Student: The target is an ATP-binding cassette domain-containing protein from Oenococcus sicerae.

Target sequence: MVFPMCHVELKNLSFAYSDQFVIKNLSMNLSGGHAYRINGKNGIGKTTLLKIINRDLPLHNGSMDSTISREEHIYLSDQNILDPVLSAYEHLDFLKSVGYVGAGADAEFEKMAKEMAVDQYLQQTSKNLSLGTKRKITFLLLYLQAPKFLILDEFFSGIDDSGMHIISKYLKLFVSSGHLLVFVAHTDPKGFSLDYENIDLGERNRI

Starting antibody Fv: VH: QVQLVQSGAEVRKPGASVKVSCKASGDTETYNYRSWVRQAPGQGLEWMGGIITIFRRRNYAQAFQGRVTITANESTSTAYMELSSLRSEDTAIYYCARFDYNTNGLLYWGAGTLVTVSS VL: DIQMTQSPSTLSASIGDRVTITCRASEGINNSLAWYQQKPGKAPKLLIYKAKSLPSGAPSRFSGSGSGTDFTLTISSLQPDDFATYYCQQLFRPRITFGGGTKLEIK

Predicted complex (target, then binder):
Amino acid sequence: MVFPMCHVELKNLSFAYSDQFVIKNLSMNLSGGHAYRINGKNGIGKTTLLKIINRDLPLHNGSMDSTISREEHIYLSDQNILDPVLSAYEHLDFLKSVGYVGAGADAEFEKMAKEMAVDQYLQQTSKNLSLGTKRKITFLLLYLQAPKFLILDEFFSGIDDSGMHIISKYLKLFVSSGHLLVFVAHTDPKGFSLDYENIDLGERNRI
Amino acid sequence: QVQLVQSGAEVRKPGASVKVSCKASGDTETYNYRSWVRQAPGQGLEWMGGIITIFRRRNYAQAFQGRVTITANESTSTAYMELSSLRSEDTAIYYCARFDYNTNGLLYWGAGTLVTVSS
Amino acid sequence: DIQMTQSPSTLSASIGDRVTITCRASEGINNSLAWYQQKPGKAPKLLIYKAKSLPSGAPSRFSGSGSGTDFTLTISSLQPDDFATYYCQQLFRPRITFGGGTKLEIK
Repeated sequence: MVFPMCHVELKNLSFAYSDQFVIKNLSMNLSGGHAYRINGKNGIGKTTLLKIINRDLPLHNGSMDSTISREEHIYLSDQNILDPVLSAYEHLDFLKSVGYVGAGADAEFEKMAKEMAVDQYLQQTSKNLSLGTKRKITFLLLYLQAPKFLILDEFFSGIDDSGMHIISKYLKLFVSSGHLLVFVAHTDPKGFSLDYENIDLGERNRI
Repeated sequence: QVQLVQSGAEVRKPGASVKVSCKASGDTETYNYRSWVRQAPGQGLEWMGGIITIFRRRNYAQAFQGRVTITANESTSTAYMELSSLRSEDTAIYYCARFDYNTNGLLYWGAGTLVTVSS
Repeated sequence: DIQMTQSPSTLSASIGDRVTITCRASEGINNSLAWYQQKPGKAPKLLIYKAKSLPSGAPSRFSGSGSGTDFTLTISSLQPDDFATYYCQQLFRPRITFGGGTKLEIK
């Protein structure tokens, strides 16, 4: 239990696209060993906030202090990121080739794929896979990179109830290991059983 | 074939920052890994960091932790490297290179961007 | 981080010589090693990948050997175009490291 070691603090954060502020004077604390759901109306700045936390967008004003190294972040959205001409194994081989996944990861990958009922699809190119199958494979590929901070932006769309149950199991292990989860979801996915704290961006972000 | 086009030479004073861009042309690949490698005059190659652009999965050399920021714009196939708190020893040619899955190596290299830090 | 130690740092040789350059990793890297050739004023060029493999178009006089921690680049019969600096590089860990380089000079 290393909760004091994982922390992200936002102090008076502001961000604008051109001259239009999307986030203004926002403060919050995010601690490892916890899961946080960011709530609010569409367009209130949820995705922008997640991209700032992932360091994809700069700060306009304020600061972000984090004990989590940049190498330990993973961001997943609703966008498909699988190469349509590559199989799941070919994606895994790429990640092994650049050192983000261990050379011996195939057994764990195959075990997790069997639990998610996608093990029969690991040799197929991704263009012929259902959205739910693609998302399960994407989750496995990124989970094996052993991140300490997961940022999930509308990621659960298209995953069936049994897949959500297995993903929840792995996210519970992730959080119980002292790691940090932040996510956005418009509806509660069926089969999602993870405990989380709600953060209402509408009350905290004064546009 | 992939070609990497880097932004032009820069002159900066100590303490400033510099941001170098690297655009991949002729490439529609969704999986790519962009590395930044610098070379001071008369010195060897020094890896600074890299990014898997679609995942925004970043890694940095220990020597550059806290001073380097690597970002990407997937829609323009462009990666960026920003180096802050510049010193005279940061005077170097900054190369962008792209990993090639088939060879498992940095197959594609930009022509380099000279950054001069004059005190 | 994995340290990559190249030797020699400078090598003088004549055209036609057989030349050997070595690279040692501070820990096992399997075959995740590349060799690069760099000429003055030019970007590095990938010469060998996966320790032993030549990319398309690379001259057959270049060969790589080794696995684990000890690696060798060999030029079987040195040509005028081969006078350059050579770097080894590991891709076993996400934090890439290069060797210090070997400058190959004409005798």

Every structure here, and every gain, loss or tie, is computed rather than measured.

What does the first mutant do, with H:T30→E, H:R57→T and L:L91→I? H: and L: mark the heavy and light chains, each numbered sequentially; target residues have no prefix.

Tutor: H:R57, in CDR-H2, packs against I74 and Y100 and hydrogen-bonds to Q145 and E71's backbone. H:T30 grazes D83, and L:L91 skims S97, V98 and G99. The mutant is far less likely to bind, by the model, so the start remains the current lead. No reliable pose emerges. Losing the well-connected arginine is a plausible cause, but the changes cannot be separated.

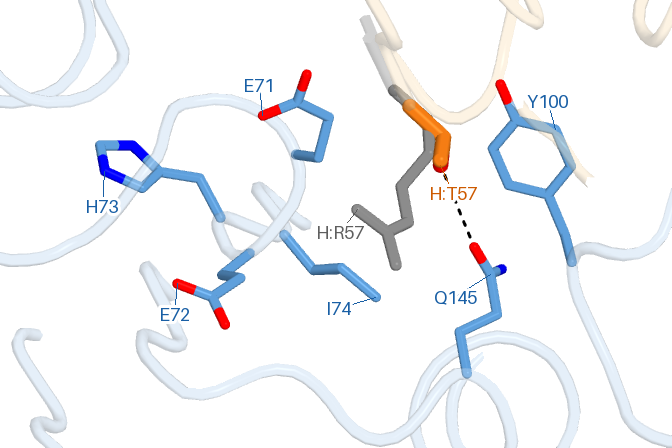
H:R57→T near E71, I74, Y100 and Q145, with the old side chain gray, the new orange and target residues blue. In every panel, a dashed line is a polar contact in that particular model; some don't hold up in repeat predictions, and the text doesn't count them.

Student: What about H:Y31→L, in CDR-H1?

Tutor: The tyrosine only brushes D83. Predicted binding becomes more likely, making this the current lead. Leucine rests against L86, H91 and F94, while its backbone hydrogen-bonds to D83. A compact hydrophobic side chain probably fits this patch better than a large ring.

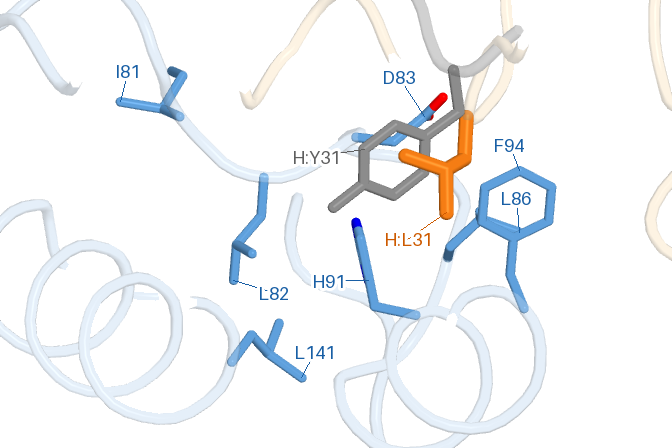
H:Y31→L beside D83, L86, H91 and F94.

Student: And H:L31→E with H:Y33→R?

Tutor: H:L31 holds that patch, and H:Y33 lies against F94 and V98. The model rates this pair less likely to bind. Neither new residue keeps a stable contact, although H:T53 picks up F94, L95 and Y100. Charges seem poorly suited to this largely nonpolar surface.

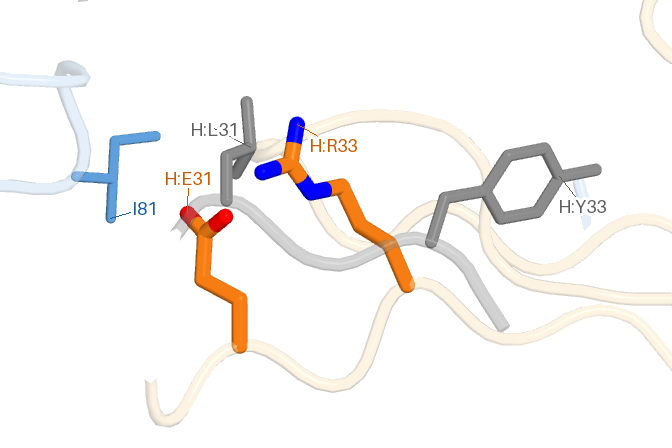
H:L31→E and H:Y33→R with I81, the old binder overlaid on the new pose.

Student: How do H:F55→I, L:P94→K and L:R95→T fare?

Tutor: H:F55 touches L95, L141 and L142. In CDR-L3, L:P94 sits against G99 and Y100, and L:R95 forms a salt bridge with E71. Binding is much less likely, by the model. Isoleucine meets L95, Y100 and L142, and lysine contacts V98 and Y100, but the salt bridge goes and H:L31 loses much of its patch. Either loss could contribute.

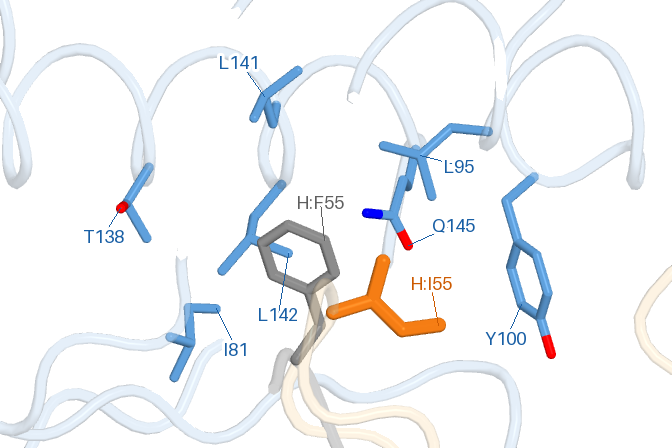
H:F55→I among L95, Y100, L141 and L142.

Student: What happens with L:R95→I alone?

Tutor: This isolates the arginine paired with E71, and the predicted chance of binding falls. Isoleucine finds no lasting partner, H:V68 loses its backbone hydrogen bond to R70, and H:R58 sits near that similarly charged residue. A positive charge facing E71 appears useful.

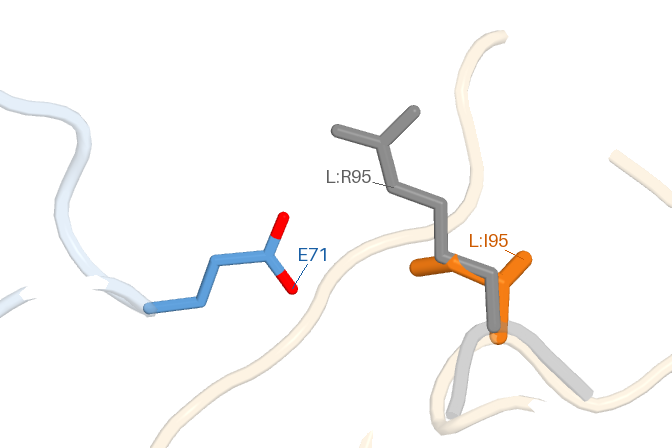
L:R95→I beside E71.

Student: And H:R58→H together with H:F99→L?

Tutor: H:R58 makes a salt bridge with D56 and a hydrogen bond to N54's backbone. H:F99, in CDR-H3, covers F94, S97 and V98. This mutant is predicted to be far less likely to bind. Histidine contacts R70 instead, and leucine keeps only F94 and V98. The cost may lie in the lost polar contacts, the smaller hydrophobic surface, or both.

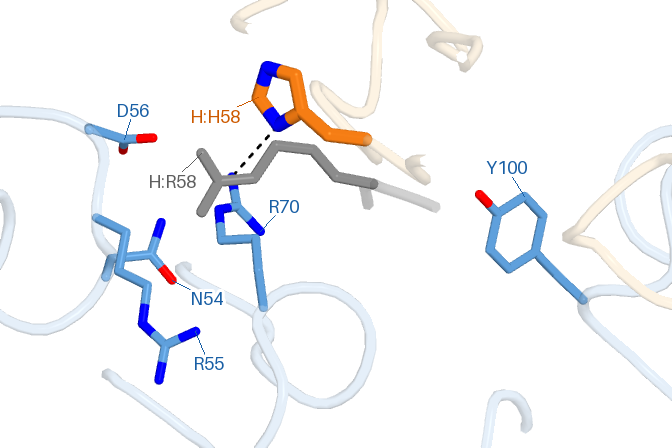
H:R58→H near N54, D56 and R70.

Student: What does H:N102→D do?

Tutor: This CDR-H3 asparagine has no persistent target contact. By the model, the mutant is less likely to bind. Aspartate has none either, so the contacts leave the result unexplained.

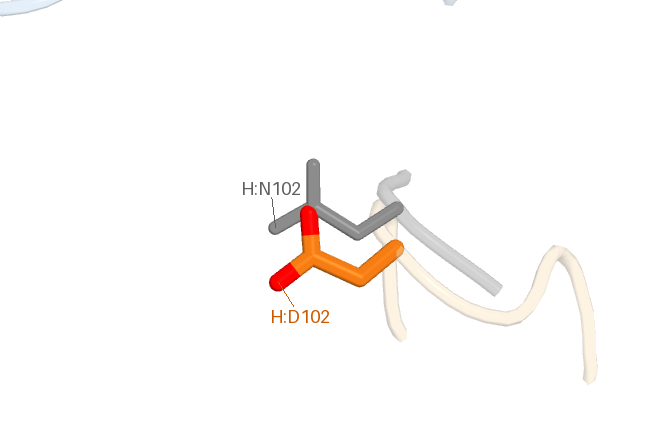
H:N102→D, with no target residue close enough to draw.

Student: How about H:R58→T by itself?

Tutor: The current lead still has arginine reaching N54 and D56, and replacing it makes binding less likely in the model. Threonine merely grazes E71 and Y100, while framework residues H:Y60 and H:V68 lose contacts with R70. It seems to surrender arginine's interactions without enough in return.

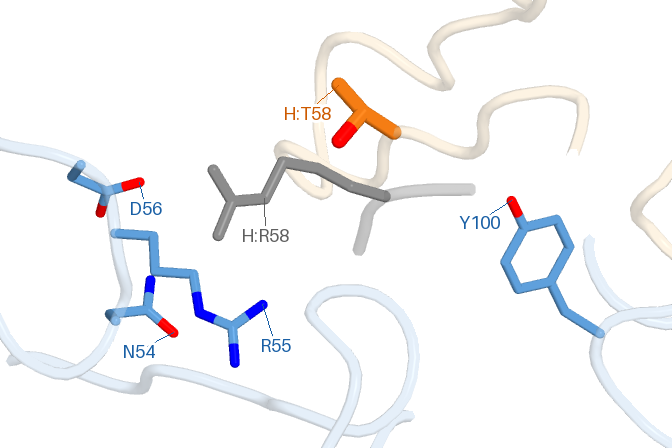
H:R58→T with N54, D56 and Y100.

Student: What of H:T30→S plus H:F55→W?

Tutor: H:T30's backbone hydrogen-bonds to D83, and H:F55 lies among L95, L141 and L142. The mutant is about as likely to bind, by the model, so the current lead stays. Tryptophan keeps those leucines and adds packing and a hydrogen bond with I81, while serine only brushes D83 and P84. A gain and a loss may cancel.

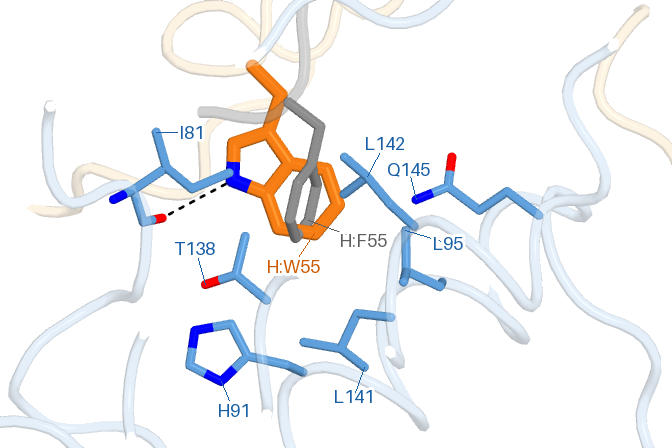
H:F55→W among I81, L95, L141 and L142.

Student: And H:I54→L with L:P94→R?

Tutor: H:I54, in CDR-H2, makes a backbone hydrogen bond to N80; L:P94 rests on G99 and Y100. The model finds this mutant far more likely to bind, and it becomes the current lead. Leucine packs against N80 and I81, arginine retains Y100 and forms a salt bridge with E72, and H:F55 gains I74 and L76. Both packing and charge pairing may help, though neither change is isolated.

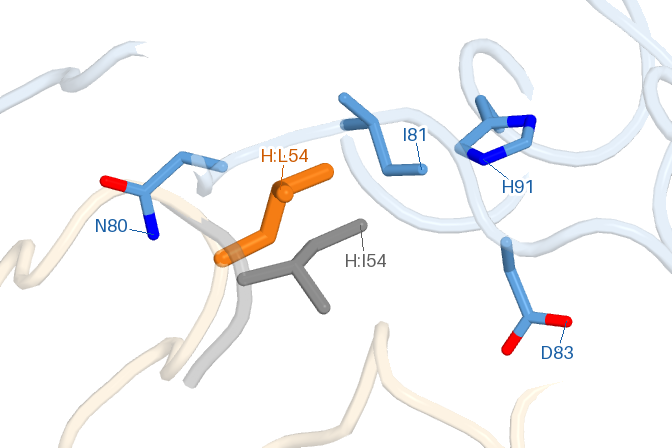
H:I54→L near N80, I81, D83 and H91.

Student: What follows from H:R56→N, H:R58→P and L:R93→N?

Tutor: Both heavy-chain arginines pair with D56. H:R56 also touches Y75, H:R58 hydrogen-bonds to N54 and Y100, and L:R93 skims G99. The computed likelihood of binding rises, so all three changes join the current lead. H:N56 hydrogen-bonds to D56 and R70, H:P58 leans on R70, and L:N93 stays peripheral. Shedding positive charge near R70 may help. Apparently H:R58 is dispensable in this combination, where other contacts compensate.

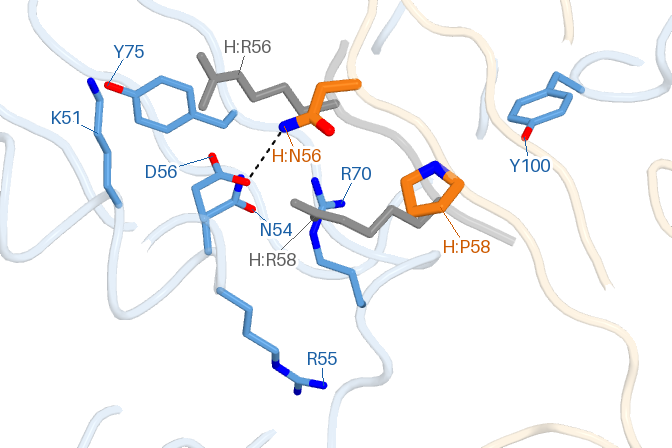
H:R58→P and H:R56→N around N54, D56, R70 and Y75.

Student: How does H:L31→R compare?

Tutor: Leucine now contacts D83, L86, H91 and F94. With arginine, binding is far less likely, by the model. It only grazes I81 and D83, and neighboring H:T30 loses its bond to D83. As with tyrosine and glutamate, the likely problem is a side chain too large or polar for the patch.

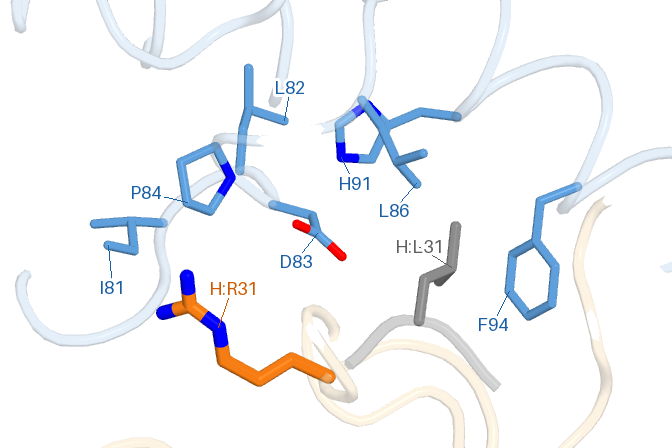
H:L31→R beside I81, D83, L86, H91 and F94.

Student: What about H:N32→F, H:F55→W and H:N56→Q?

Tutor: H:N32 lightly touches F94, H:F55 meets I81 and L95, and H:N56 links D56 and R70. The prediction is a mutant less likely to bind. Phenylalanine still only brushes F94, and tryptophan reaches H91, L141 and L142, but glutamine retains just the backbone bond to R70. H:T30 and H:L54 also lose contacts. Together, these losses may outweigh the added packing.

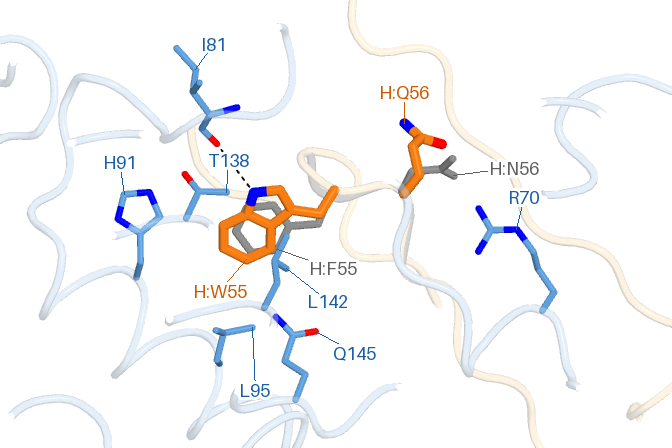
H:F55→W and H:N56→Q with R70, I81, H91, L95 and L142.

Student: And H:N59→R with H:N104→A?

Tutor: H:N59, in CDR-H2, lies against E71 and Y100 and hydrogen-bonds to the latter; H:N104, in CDR-H3, grazes S97. The modelled chance of binding drops. Arginine keeps the packing but bonds to E71's backbone instead, and alanine makes no stable contact. H:T30 and H:L31 lose their bonds to D83, suggesting a shift that costs more than the packing gained by H:L54 and H:F55.

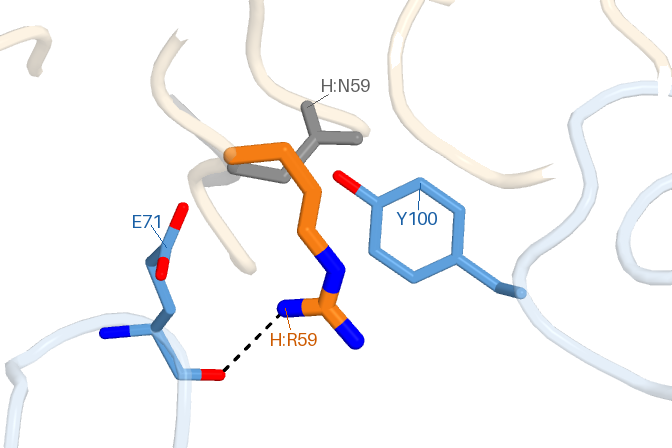
H:N59→R beside E71 and Y100.

Student: What do H:N32→D, H:F55→V and H:N56→H do?

Tutor: Again, H:N32 skims F94, H:F55 contacts I81 and L95, and H:N56 bonds to D56 and R70. This combination is much less likely to bind, by the model. Aspartate remains marginal, valine scarcely reaches Y75 and L142, and histidine keeps only the backbone bond to R70. Valine may be too small, and histidine may lack asparagine's hydrogen-bonding geometry.

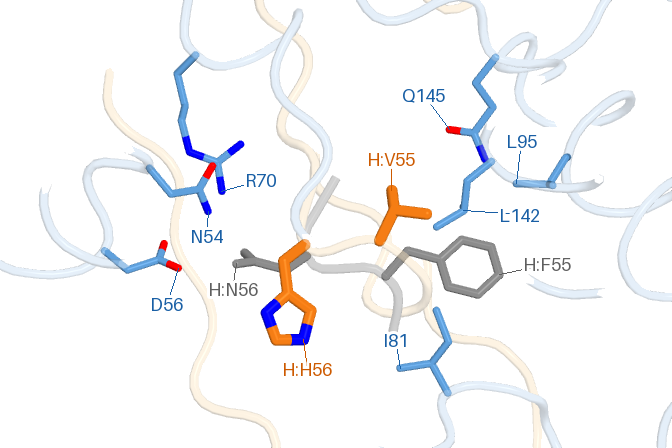
H:F55→V and H:N56→H near D56, R70, I81, L95 and L142.

Student: Which design comes out best overall?

Tutor: The one carrying H:Y31→L, H:I54→L, H:R56→N, H:R58→P, L:R93→N and L:P94→R. Its interface is confidently predicted, and the model rates it far more likely to bind than the start.

Final sequence: VH: QVQLVQSGAEVRKPGASVKVSCKASGDTETLNYRSWVRQAPGQGLEWMGGIITLFNRPNYAQAFQGRVTITANESTSTAYMELSSLRSEDTAIYYCARFDYNTNGLLYWGAGTLVTVSS VL: DIQMTQSPSTLSASIGDRVTITCRASEGINNSLAWYQQKPGKAPKLLIYKAKSLPSGAPSRFSGSGSGTDFTLTISSLQPDDFATYYCQQLFNRRITFGGGTKLEIK

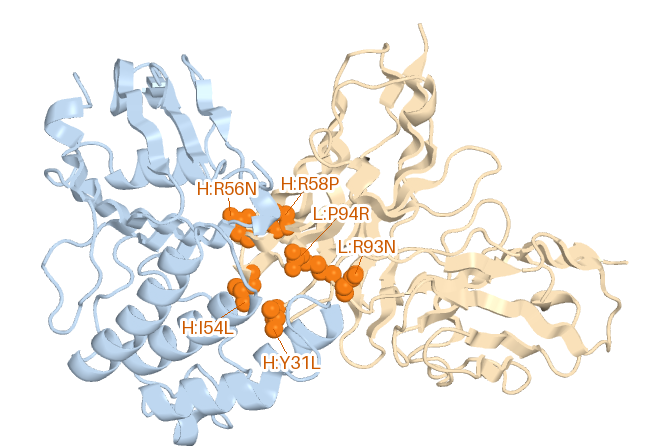
The final complex, with the target pale blue, the binder pale orange and side chains that differ from the start as orange spheres.

Student: So what does this target want from a binder?

Tutor: The predictions favor hydrophobic packing supported by well-placed polar groups. Single changes give the clearest evidence: leucine at H:31 against L86, H91 and F94, and arginine at L:95 facing E71.

Grouped changes support leucine at H:54 by I81, asparagine at H:56 with proline at H:58 around D56 and R70, and a large aromatic at H:55. They also support arginine at L:94, although in the final model it contacts G99 and Y100 without the E72 salt bridge. H:Y33, H:R57, H:N59 and H:F99 appear worth keeping for their contacts around F94, V98 and Y100.

The predictions disfavor charges against the nonpolar patch, smaller branched residues at H:55 in the combinations tried, and removing polar contacts without gaining replacements.